The target is a flavin reductase family protein from a Candidatus Bathyarchaeota archaeon.

Target sequence: MKKIEVPTFRFLEETIKRMDQPGLLLVSGTSKQANVMTIGWGLPGILWGRPFFIVAVRPSRYTYQFIEETGDFTVNVPRRGMEEIVSYCGTVSGRDHNKFKEKGLTLLPSGHVKSPMIEECIIHYECKVAYKIKVVKEDLPSAIISSCYPRGDYHTLYFGEIISVHADENLNLEKD

Starting minibinder, 75 residues: QRRRALSDSEVIKRVAHVLARMDPGEDVSEEVLEELAAAASGSGSSSSAAKLEELRELLADPDVDDADVVEVALQ

Predicted structure:
């Protein structure tokens, strides 16, 4: 599908809806070696007068080292029907699996970041890391610690400045 | 009206979707899903079988919170 550049927040509402169900696909790396994981949490918005996509990644995730090395990532919004692919990318480690090959995912070069995009997805956010902070246990309510951090492994929040957004030409959100 | 009980495969599929969104850790998700698969095939422990049944009952509510599903899955 042909990709066209779109205004940064043209598809904000749909991005948030699909992040909630089934999740979005986070990619970091290079054309030679990249990894993908699923994210169900993130905060697109405005910070420091610029558009950002804040993503949360546990240090234990294989993708963590890719973001640390490249300083960038892409967020890819899945097409309808990709729910099983999204589930797989969130529950299987790329340490032991080439998830792109196993699930037929095609890497497209990004225009402004090292990390590639996933062609089968419908909307793509190219992000450069401007800041990061680790979630601090002492600042969390006990209920969140119990539900999200029973074994620790507190997320790093990566503040990705959105450099460019692409979407499928003639995107139909009801079908796609 | 009567609801159909979720099959073992439907339960495991829905748990996998919740785990992918909640991100409890890659090793944690794999461990849970392997445990539930073993329970579904009859090769798991009695506690694994009980967990699978508890998850089935919990997921019968389409509005169940993901956090509640993870809490049971990680027992």
């Amino acid at each position: 599908m042909k990709k066209i550049e779109v205004p940064t927040f043209r598809f904000l509402e749909e991005t948030i809806k699909r992040m909630d169900q089934p999740g979005l696909l986070l990619v970091s790396g290079t054309s030679k070696q990249a990894n993908v994981m699923t994210i169900g949490w993130g905060l697109p918005g405005i910070l420091w007068g610029r558009p950002f996509f804040i993503v949360a990644v546990r240090p234990s995730r294989y993708t963590y080292q890719f973001i640390e090395e490249t300083g960038d990532f892409t967020v890819n919004v899945p097409r309808r029907g990709m729910e099983e692919i999204v589930s797989y990318c969130g529950t299987v480690s790329g340490r032991d699996h080439n998830k792109f090959k196993e699930k037929g995912l095609t890497l497209l070069p990004s225009g402004h970041v090292k990390s590639p995009m996933i062609e089968e997805c419908i909307i793509h956010y190219e992000c450069k890391v401007a800041y990061k902070i680790k979630v601090v246990k002492e600042d969390l309510p006990s209920a969140i610690i119990s539900s999200c951090y029973p074994r620790g492994d507190y997320h790093t929040l990566y503040f990705g400045e959105i450099i460019s957004v692409h979407a499928d030409e003639n995107l139909n959100l009801e079908k796609d | 009206q009567r609801r159909r009980a979720l099959s073992d495969s439907e339960v495991i599929k829905r748990v996998a979707h919740v785990l992918a969104r909640m991100d409890p850790g890659e090793d944690v998700s794999e461990e849970v899903l392997e445990e539930l698969a073993a329970a579904a095939s009859g090769s798991g422990s009695s506690s694994s079988a009980a967990k699978l049944e508890e998850l089935r009952e919990l997921l019968a509510d389409p509005d169940v919170d993901d956090a509640d599903v993870v809490e049971v899955a990680l027992q």

All structures and binding outcomes here are computed predictions, not laboratory measurements.

Binder Lys13, in helix 1, has no steady target contact, while Ser29, in helix 2, rests against target Thr91. What is the binding verdict on Lys13Glu with Ser29Ala?

Indifferent: no real change is predicted, and the starting design remains the incumbent, the best so far and the basis for the next round. Glu13 finds no steady partner, and Ala29 still meets target Thr91, suggesting that this contact needs no hydroxyl.

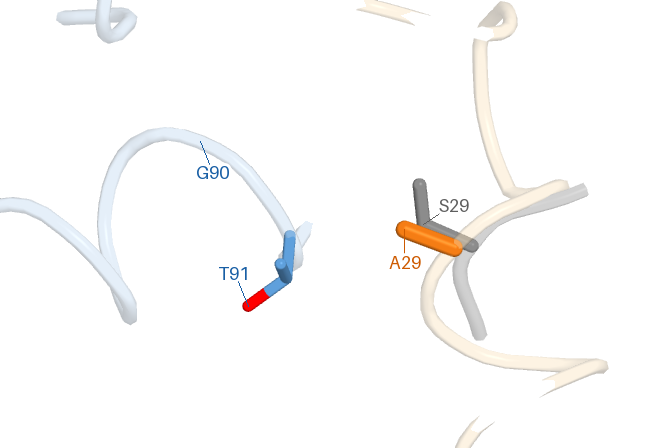
Ser29Ala is shown with the old side chain gray, the new one orange, and target Gly90 and Thr91 blue. Each close-up shows one of several predicted models, with close polar atoms joined by dashes; the text counts only contacts that most of the models share.

Binder Arg21, in helix 1, hydrogen-bonds to target Gln21 and the Asp20 backbone. Binder loop residue Glu26 forms salt bridges with target Arg61 and Arg95 and a hydrogen bond with Ser93. How does Arg21Asn with Glu26Asp compare with the incumbent?

It is predicted to bind far more weakly and is discarded. The variant cannot be placed reliably on the target. Both side chains are shorter, so either may fall short of its polar partners.

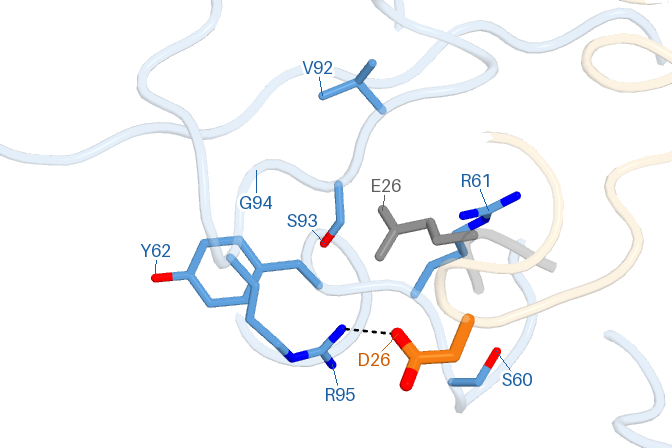
Glu26Asp is shown near target Arg61, Ser93 and Arg95.

In binder helix 1, Lys13 lacks a steady partner and Leu19 only grazes target Thr91. Is Lys13Leu with Leu19Ile likely to strengthen binding?

No, the prediction is much weaker binding, and the incumbent stays. Ile19 now packs against target Thr91, and binder Leu74 against target Pro150, which does not explain the loss. Isoleucine, branched close to the backbone, may suit the helix less well.

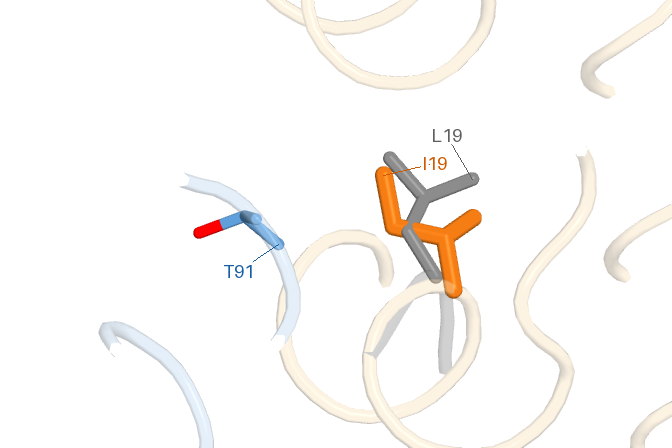
Leu19Ile appears beside target Thr91.

Binder Glu30, in helix 2, brushes target Thr91, Val92 and Ser93, and binder Leu74, in helix 4, just reaches target Pro150. Is Glu30Asp with Leu74His better, worse or a tie?

Worse, by a wide predicted margin, so neither replacement is kept. Asp30 still brushes target Thr91, and His74 settles against target Pro150. These small changes leave the drop unexplained.

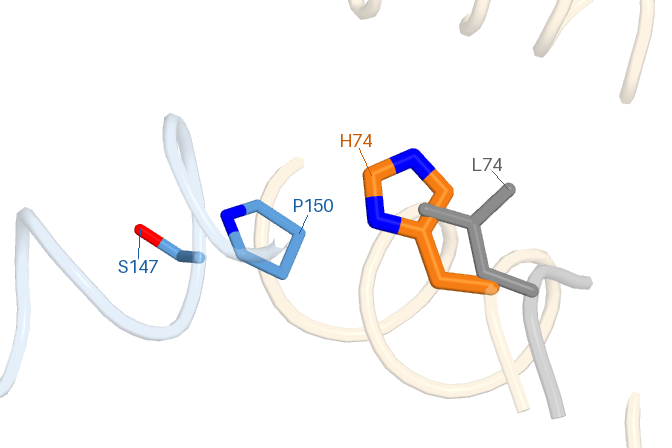
Leu74His is drawn with target Ser147 and Pro150.

Binder Met22, in helix 1, lies against target Trp41, while Ala67, in helix 4, skims target Ser147. What is the verdict on Met22His with Ala67Leu?

Favorable: stronger binding is predicted, and this variant becomes the incumbent. His22 hydrogen-bonds to target Trp41 where methionine only packed, and the longer Leu67 reaches target Cys148. A directed polar bond and added nonpolar contact could each help, but the round cannot separate them.

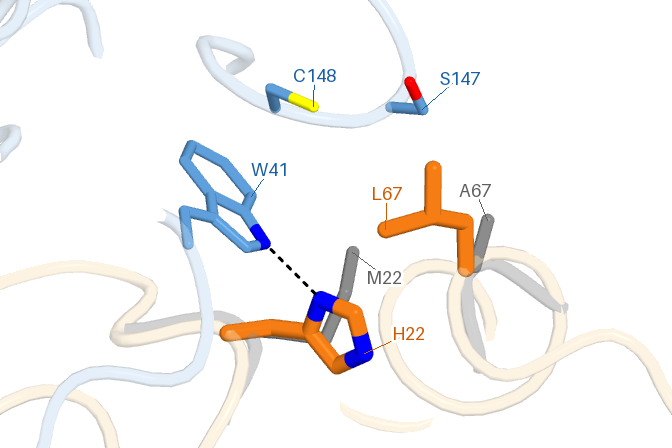
Met22His and Ala67Leu are shown with target Trp41, Ser147 and Cys148.

In binder helix 1, Ser9 makes no lasting contact and Ala16 lightly touches target Ser87 and Thr91. How does Ser9Glu with Ala16Arg bind relative to the incumbent?

Far more weakly, according to the prediction, and the pair is dropped. No dependable binding arrangement emerges, so contacts cannot show whether the cause is one replacement or their combination.

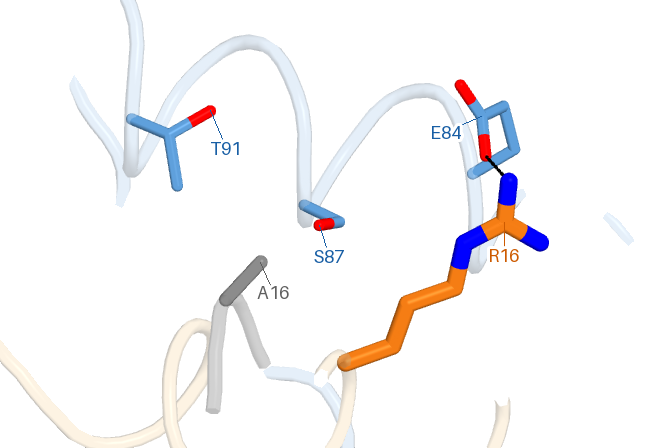
Ala16Arg appears with target Glu84, Ser87 and Thr91.

Binder Ala16 grazes target Ser87 and Thr91, as Glu30 does target Thr91. In binder helix 4, Val70 skims target Ser147, and Leu74 target Pro150 and Arg151. Are Ala16Arg, Glu30Val, Val70Tyr and Leu74Val together likely to strengthen binding?

No, they are expected to weaken it greatly, and the incumbent stands. The binder's placement becomes uncertain. Changing side-chain sizes across three helices might disturb the binder's own packing, but no single replacement can be blamed.

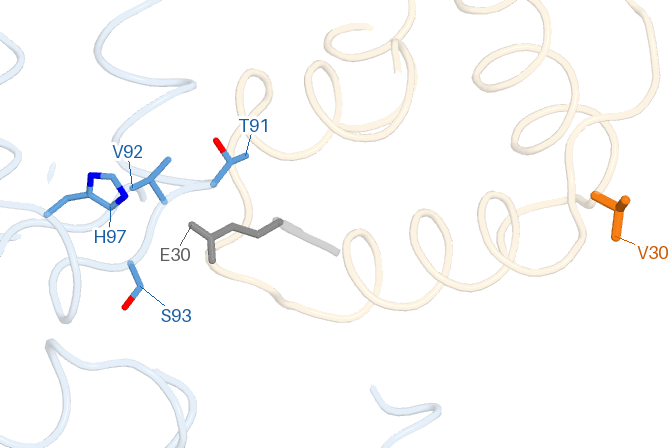
Glu30Val is overlaid on the earlier pose, near target Thr91, Val92 and Ser93.

Neither binder Arg3, in a loop, nor Asp66, in helix 4, touches the target steadily. Is Arg3Tyr with Asp66Glu better, worse or a tie?

Much worse in the prediction, and it is set aside. No reliable complex results, and the contacts offer no reason why.

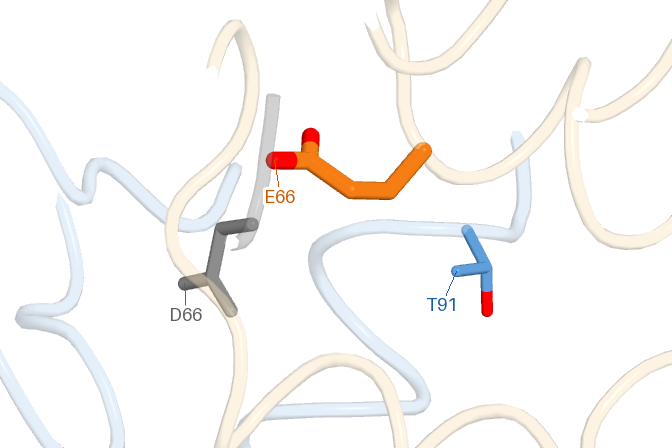
Asp66Glu is laid onto the earlier pose, with target Thr91 drawn.

Binder Ala20, in helix 1, sits against target Ser87 and Gly90. Its neighbor Arg21 lies along target Gln21, Pro22 and Gly23, hydrogen-bonding to Gln21 and the backbones of target Asp20 and Gly40. What is the verdict on Ala20Tyr with Arg21His?

Unfavorable: far weaker predicted binding, leaving the incumbent in place. With no trustworthy pose, the reason is conjecture: tyrosine may crowd a close fit, and histidine lacks arginine's reach.

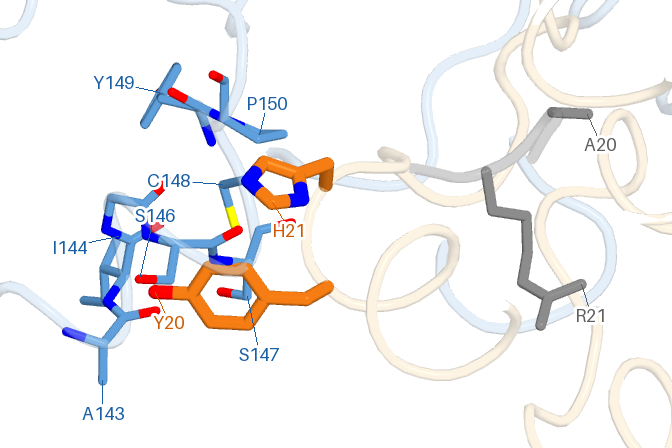
Arg21His and Ala20Tyr are overlaid on the earlier pose, with target Ala143 through Pro150 drawn.

Binder Arg14 has no steady partner, Ala16 brushes target Ser87 and Thr91, and His17 leans on target Ser87. Binder Glu71, in helix 4, grazes target Ser146 and Ser147. How does a variant with Arg14Lys, Ala16Gln, His17Met and Glu71Ala compare with the incumbent?

Its computed binding is far weaker, so it goes no further. Its position on the target is too uncertain for contacts to explain the result.

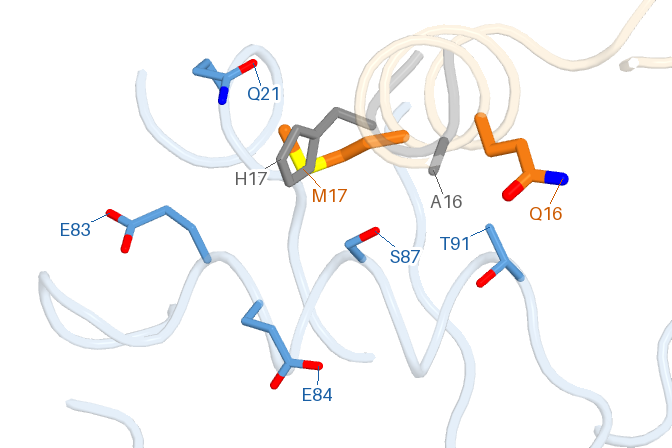
His17Met and Ala16Gln appear near target Glu84, Ser87 and Thr91.

Binder loop residue Asp23 forms a salt bridge with target Arg61 and hydrogen-bonds through its backbone to target Arg58. Binder Ala20 abuts target Ser87 and Gly90; binder Gly25 skims target Arg58, Ser60 and Asp153; and binder Glu71 skims target Ser146 and Ser147. Are Ala20Asp, Asp23His, Gly25Asp and Glu71Leu likely to strengthen binding?

No, a large loss is predicted, and all are rejected. No convincing pose remains. Removing the acid that faces the target's arginines is one plausible cause, and forcing a charge into alanine's snug site is another.

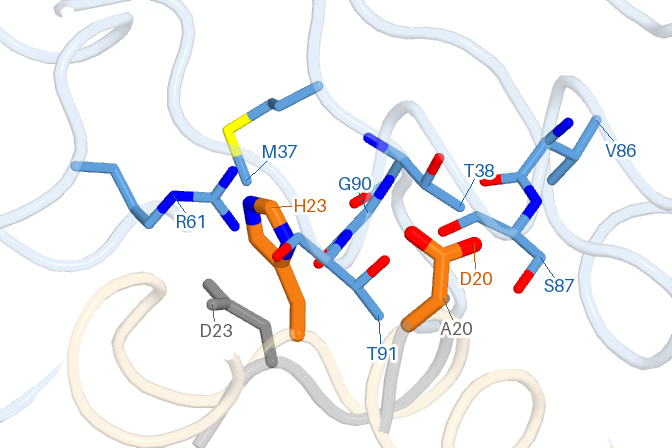
Asp23His and Ala20Asp are overlaid on the earlier pose, with target Arg61, Ser87 and Gly90.

In the incumbent, binder Lys13 forms a salt bridge with target Glu84, while Glu26 pairs with target Arg61 and Arg95 and hydrogen-bonds to target Ser60 and Ser93. Is Lys13Arg with Glu26Asp better, worse or a tie?

Worse, with a steep predicted decline, so the incumbent holds. Arg13 has no steady contact. Asp26 keeps the bridge to target Arg95 and bonds to the target Tyr62 backbone, but loses the Arg61 bridge and the serine hydrogen bonds. Length may matter as well as charge here, though the lost Glu84 bridge could contribute.

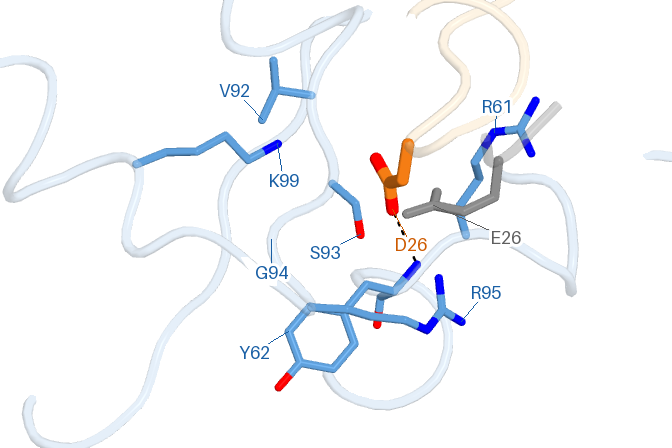
Glu26Asp is shown among target Arg61, Tyr62, Ser93 and Arg95.

Binder Ala16 lightly touches target Ser87 and Thr91, against which binder His17 and Ser29 respectively pack. Binder Leu74 brushes target Pro150 and Arg151. What is the verdict on Ala16Arg, His17Met, Ser29Ala and Leu74Gln?

Favorable: predicted binding is stronger, and all four pass into the new incumbent. Arg16 lies across target Ser87 and Thr91, hydrogen-bonding to the latter, while Gln74 bonds to the target Ser147 backbone and rests on Pro150. Met17 only grazes target Ser87, and Ala29 stays against target Thr91. The new hydrogen bonds plausibly help, although Ala16Arg also appears in two losing variants, so its value may depend on the accompanying replacements.

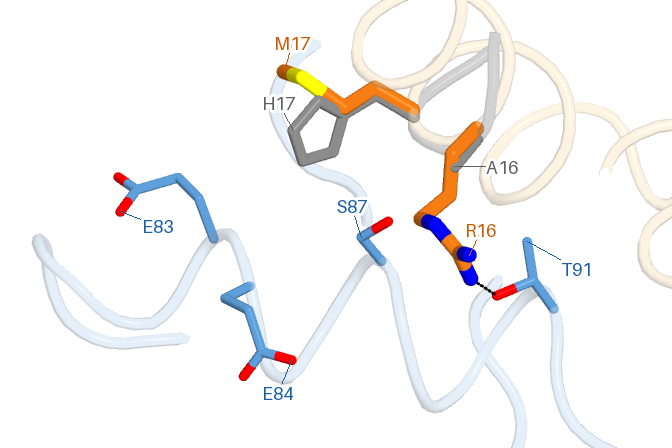
Ala16Arg and His17Met are drawn with target Glu84, Ser87 and Thr91.

Binder Leu19 skims target Gly90, and binder Arg21 runs along target Asp20 to Gly23. Binder Asp23 forms salt bridges with target Arg58 and Arg61, as Glu31, in helix 2, does with target Arg151. How does a variant with Leu19Ser, Arg21Tyr, Asp23His and Glu31Asp compare with the incumbent?

It is modelled as binding much more weakly and is not retained. It has no well-defined placement, perhaps because several charged anchors are removed or shortened at once.

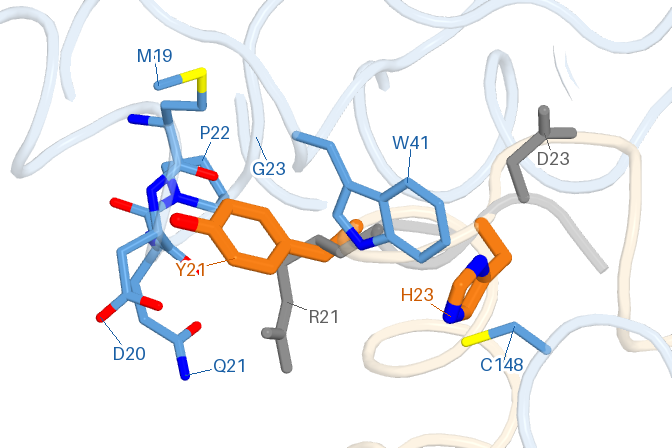
Arg21Tyr and Asp23His are overlaid on the earlier pose, with target Asp20, Gln21 and Trp41.

Binder Ala20 abuts target Ser87 and Gly90, and binder Gly25 grazes target Arg58, Ser60 and Asp153. Binder Glu31 pairs with target Arg151, and Glu71 now hydrogen-bonds to target Ser146. Are Ala20Asn, Gly25Asp, Glu31Gln and Glu71Tyr likely to strengthen binding?

No, predicted binding falls sharply, and the incumbent remains. Asn20 hydrogen-bonds to target Ser87, but binder Arg21 loses its packing. Asp25 takes over the bridge to target Arg151 while approaching the like charge of target Asp153. Gln31 has no steady partner, and Tyr71 merely rests on target Ser146. Repulsion and lost contacts may outweigh the new bonds.

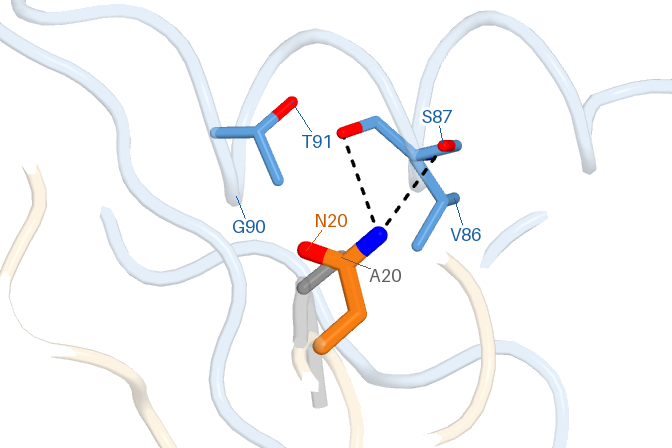
Ala20Asn appears beside target Val86, Ser87, Gly90 and Thr91.

Binder Arg16 and Glu71 hydrogen-bond to target Thr91 and Ser146 respectively. Binder Ala20 fits against target Ser87 and Gly90, while binder loop residue Gly42 has no steady contact. Is the combination of Arg16Ala, Ala20Phe, Gly42Ser and Glu71Ala better, worse or a tie?

Far worse, as computed, so none is adopted. Ala16 and Ser42 lack steady partners, and Ala71 only packs against target Ser147. Phe20 lies on target Ser87 and Thr91, while binder Arg21 and Asp23 lose some packing. The ring may displace its neighbors, and the lost hydrogen bonds may also count.

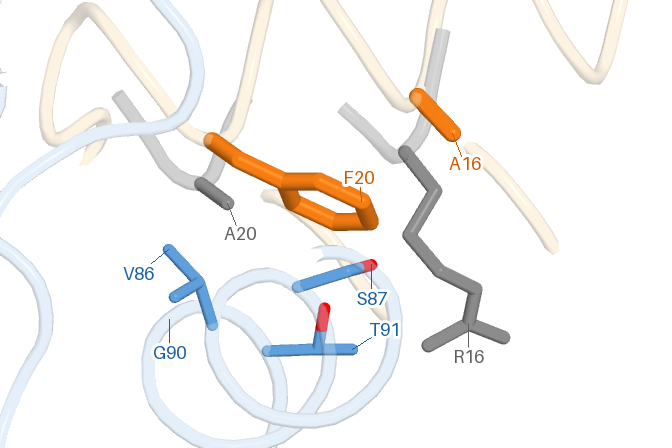
Ala20Phe and Arg16Ala are shown with target Ser87, Gly90 and Thr91.

Binder Asp23 pairs with target Arg58 and Arg61 and hydrogen-bonds to target His155, while binder Ala29 rests on target Thr91. What is the verdict on Asp23Tyr with Ala29Tyr?

Unfavorable: much weaker binding is expected, and the incumbent is unchanged. The complex cannot be modelled with confidence. Tyrosine lacks aspartate's negative charge at position 23 and may be too bulky at position 29.

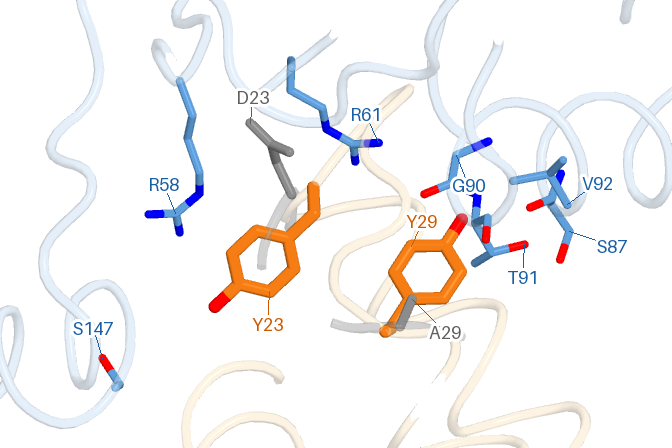
Asp23Tyr and Ala29Tyr are overlaid on the earlier pose, with target Arg58, Arg61 and Thr91.

Binder Arg16 covers target Ser87 and Thr91, hydrogen-bonding to the latter, and binder loop residue Pro24 just reaches target Arg58. How does Arg16Gln with Pro24Asp compare with the incumbent?

It is predicted to bind far more weakly and is discarded. Gln16 preserves arginine's contacts. Asp24 gains a salt bridge to target Arg58, but binder Asp23 loses its own to that residue, and binder Glu31 loses its bridge to target Arg151. The added acid may compete with its neighbor, or removing proline may loosen the loop.

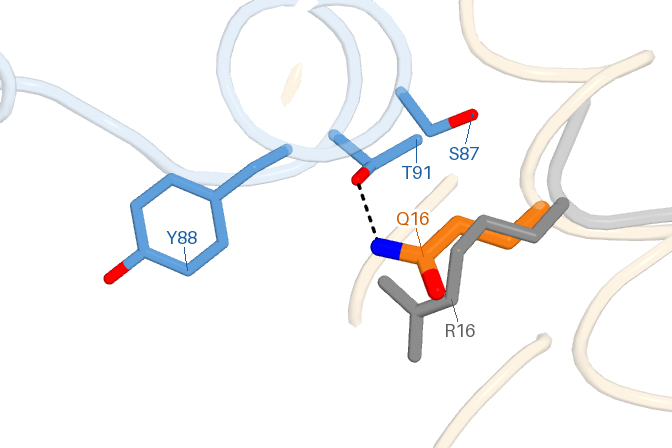
Arg16Gln is drawn with target Ser87, Tyr88 and Thr91.

The best design overall carries Ala16Arg, His17Met, Met22His, Ser29Ala, Ala67Leu and Leu74Gln. Its interface is confidently modelled, and it is predicted to bind far better than the start.

Final sequence: QRRRALSDSEVIKRVRMVLARHDPGEDVAEEVLEELAAAASGSGSSSSAAKLEELRELLADPDVDDLDVVEVAQQ

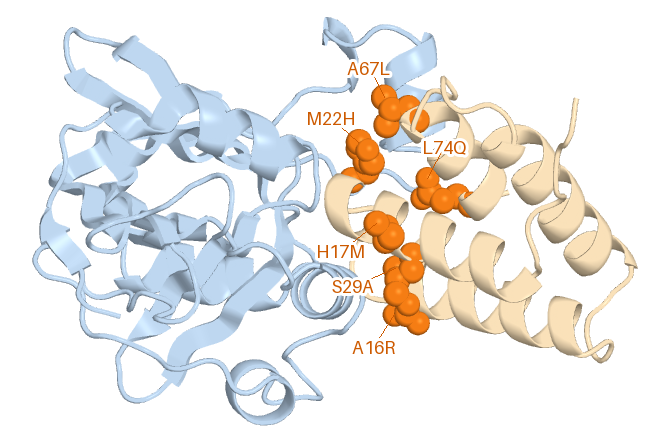
The whole final complex shows the target pale blue, the binder pale orange, and side chains that differ from the start as orange spheres.

The predictions favor an acidic binder loop facing the target's arginines: Asp23 for target Arg58 and Arg61, and the longer Glu26 for target Arg61 and Arg95. In binder helix 1 they favor a small Ala20 against target Ser87 and Gly90, a long Arg21 along target Asp20 to Gly23, and hydrogen bonds from Arg16 and His22 to target Thr91 and Trp41 respectively. Helix 2 offers nonpolar Ala29 and Leu33 to target Thr91, and Val28 and acidic Glu31 to target Arg151. Helix 4 sets nonpolar Leu67 on target Cys148, with polar Glu71 and Gln74 bonding to target Ser146 and the Ser147 backbone.

Because every round combines replacements, these preferences are inferences. Within that limit, the predictions argue against enlarging binder Ala20, replacing Arg21 or Asp23, shortening Glu26, or adding loop acids that gain a salt bridge at the cost of existing ones.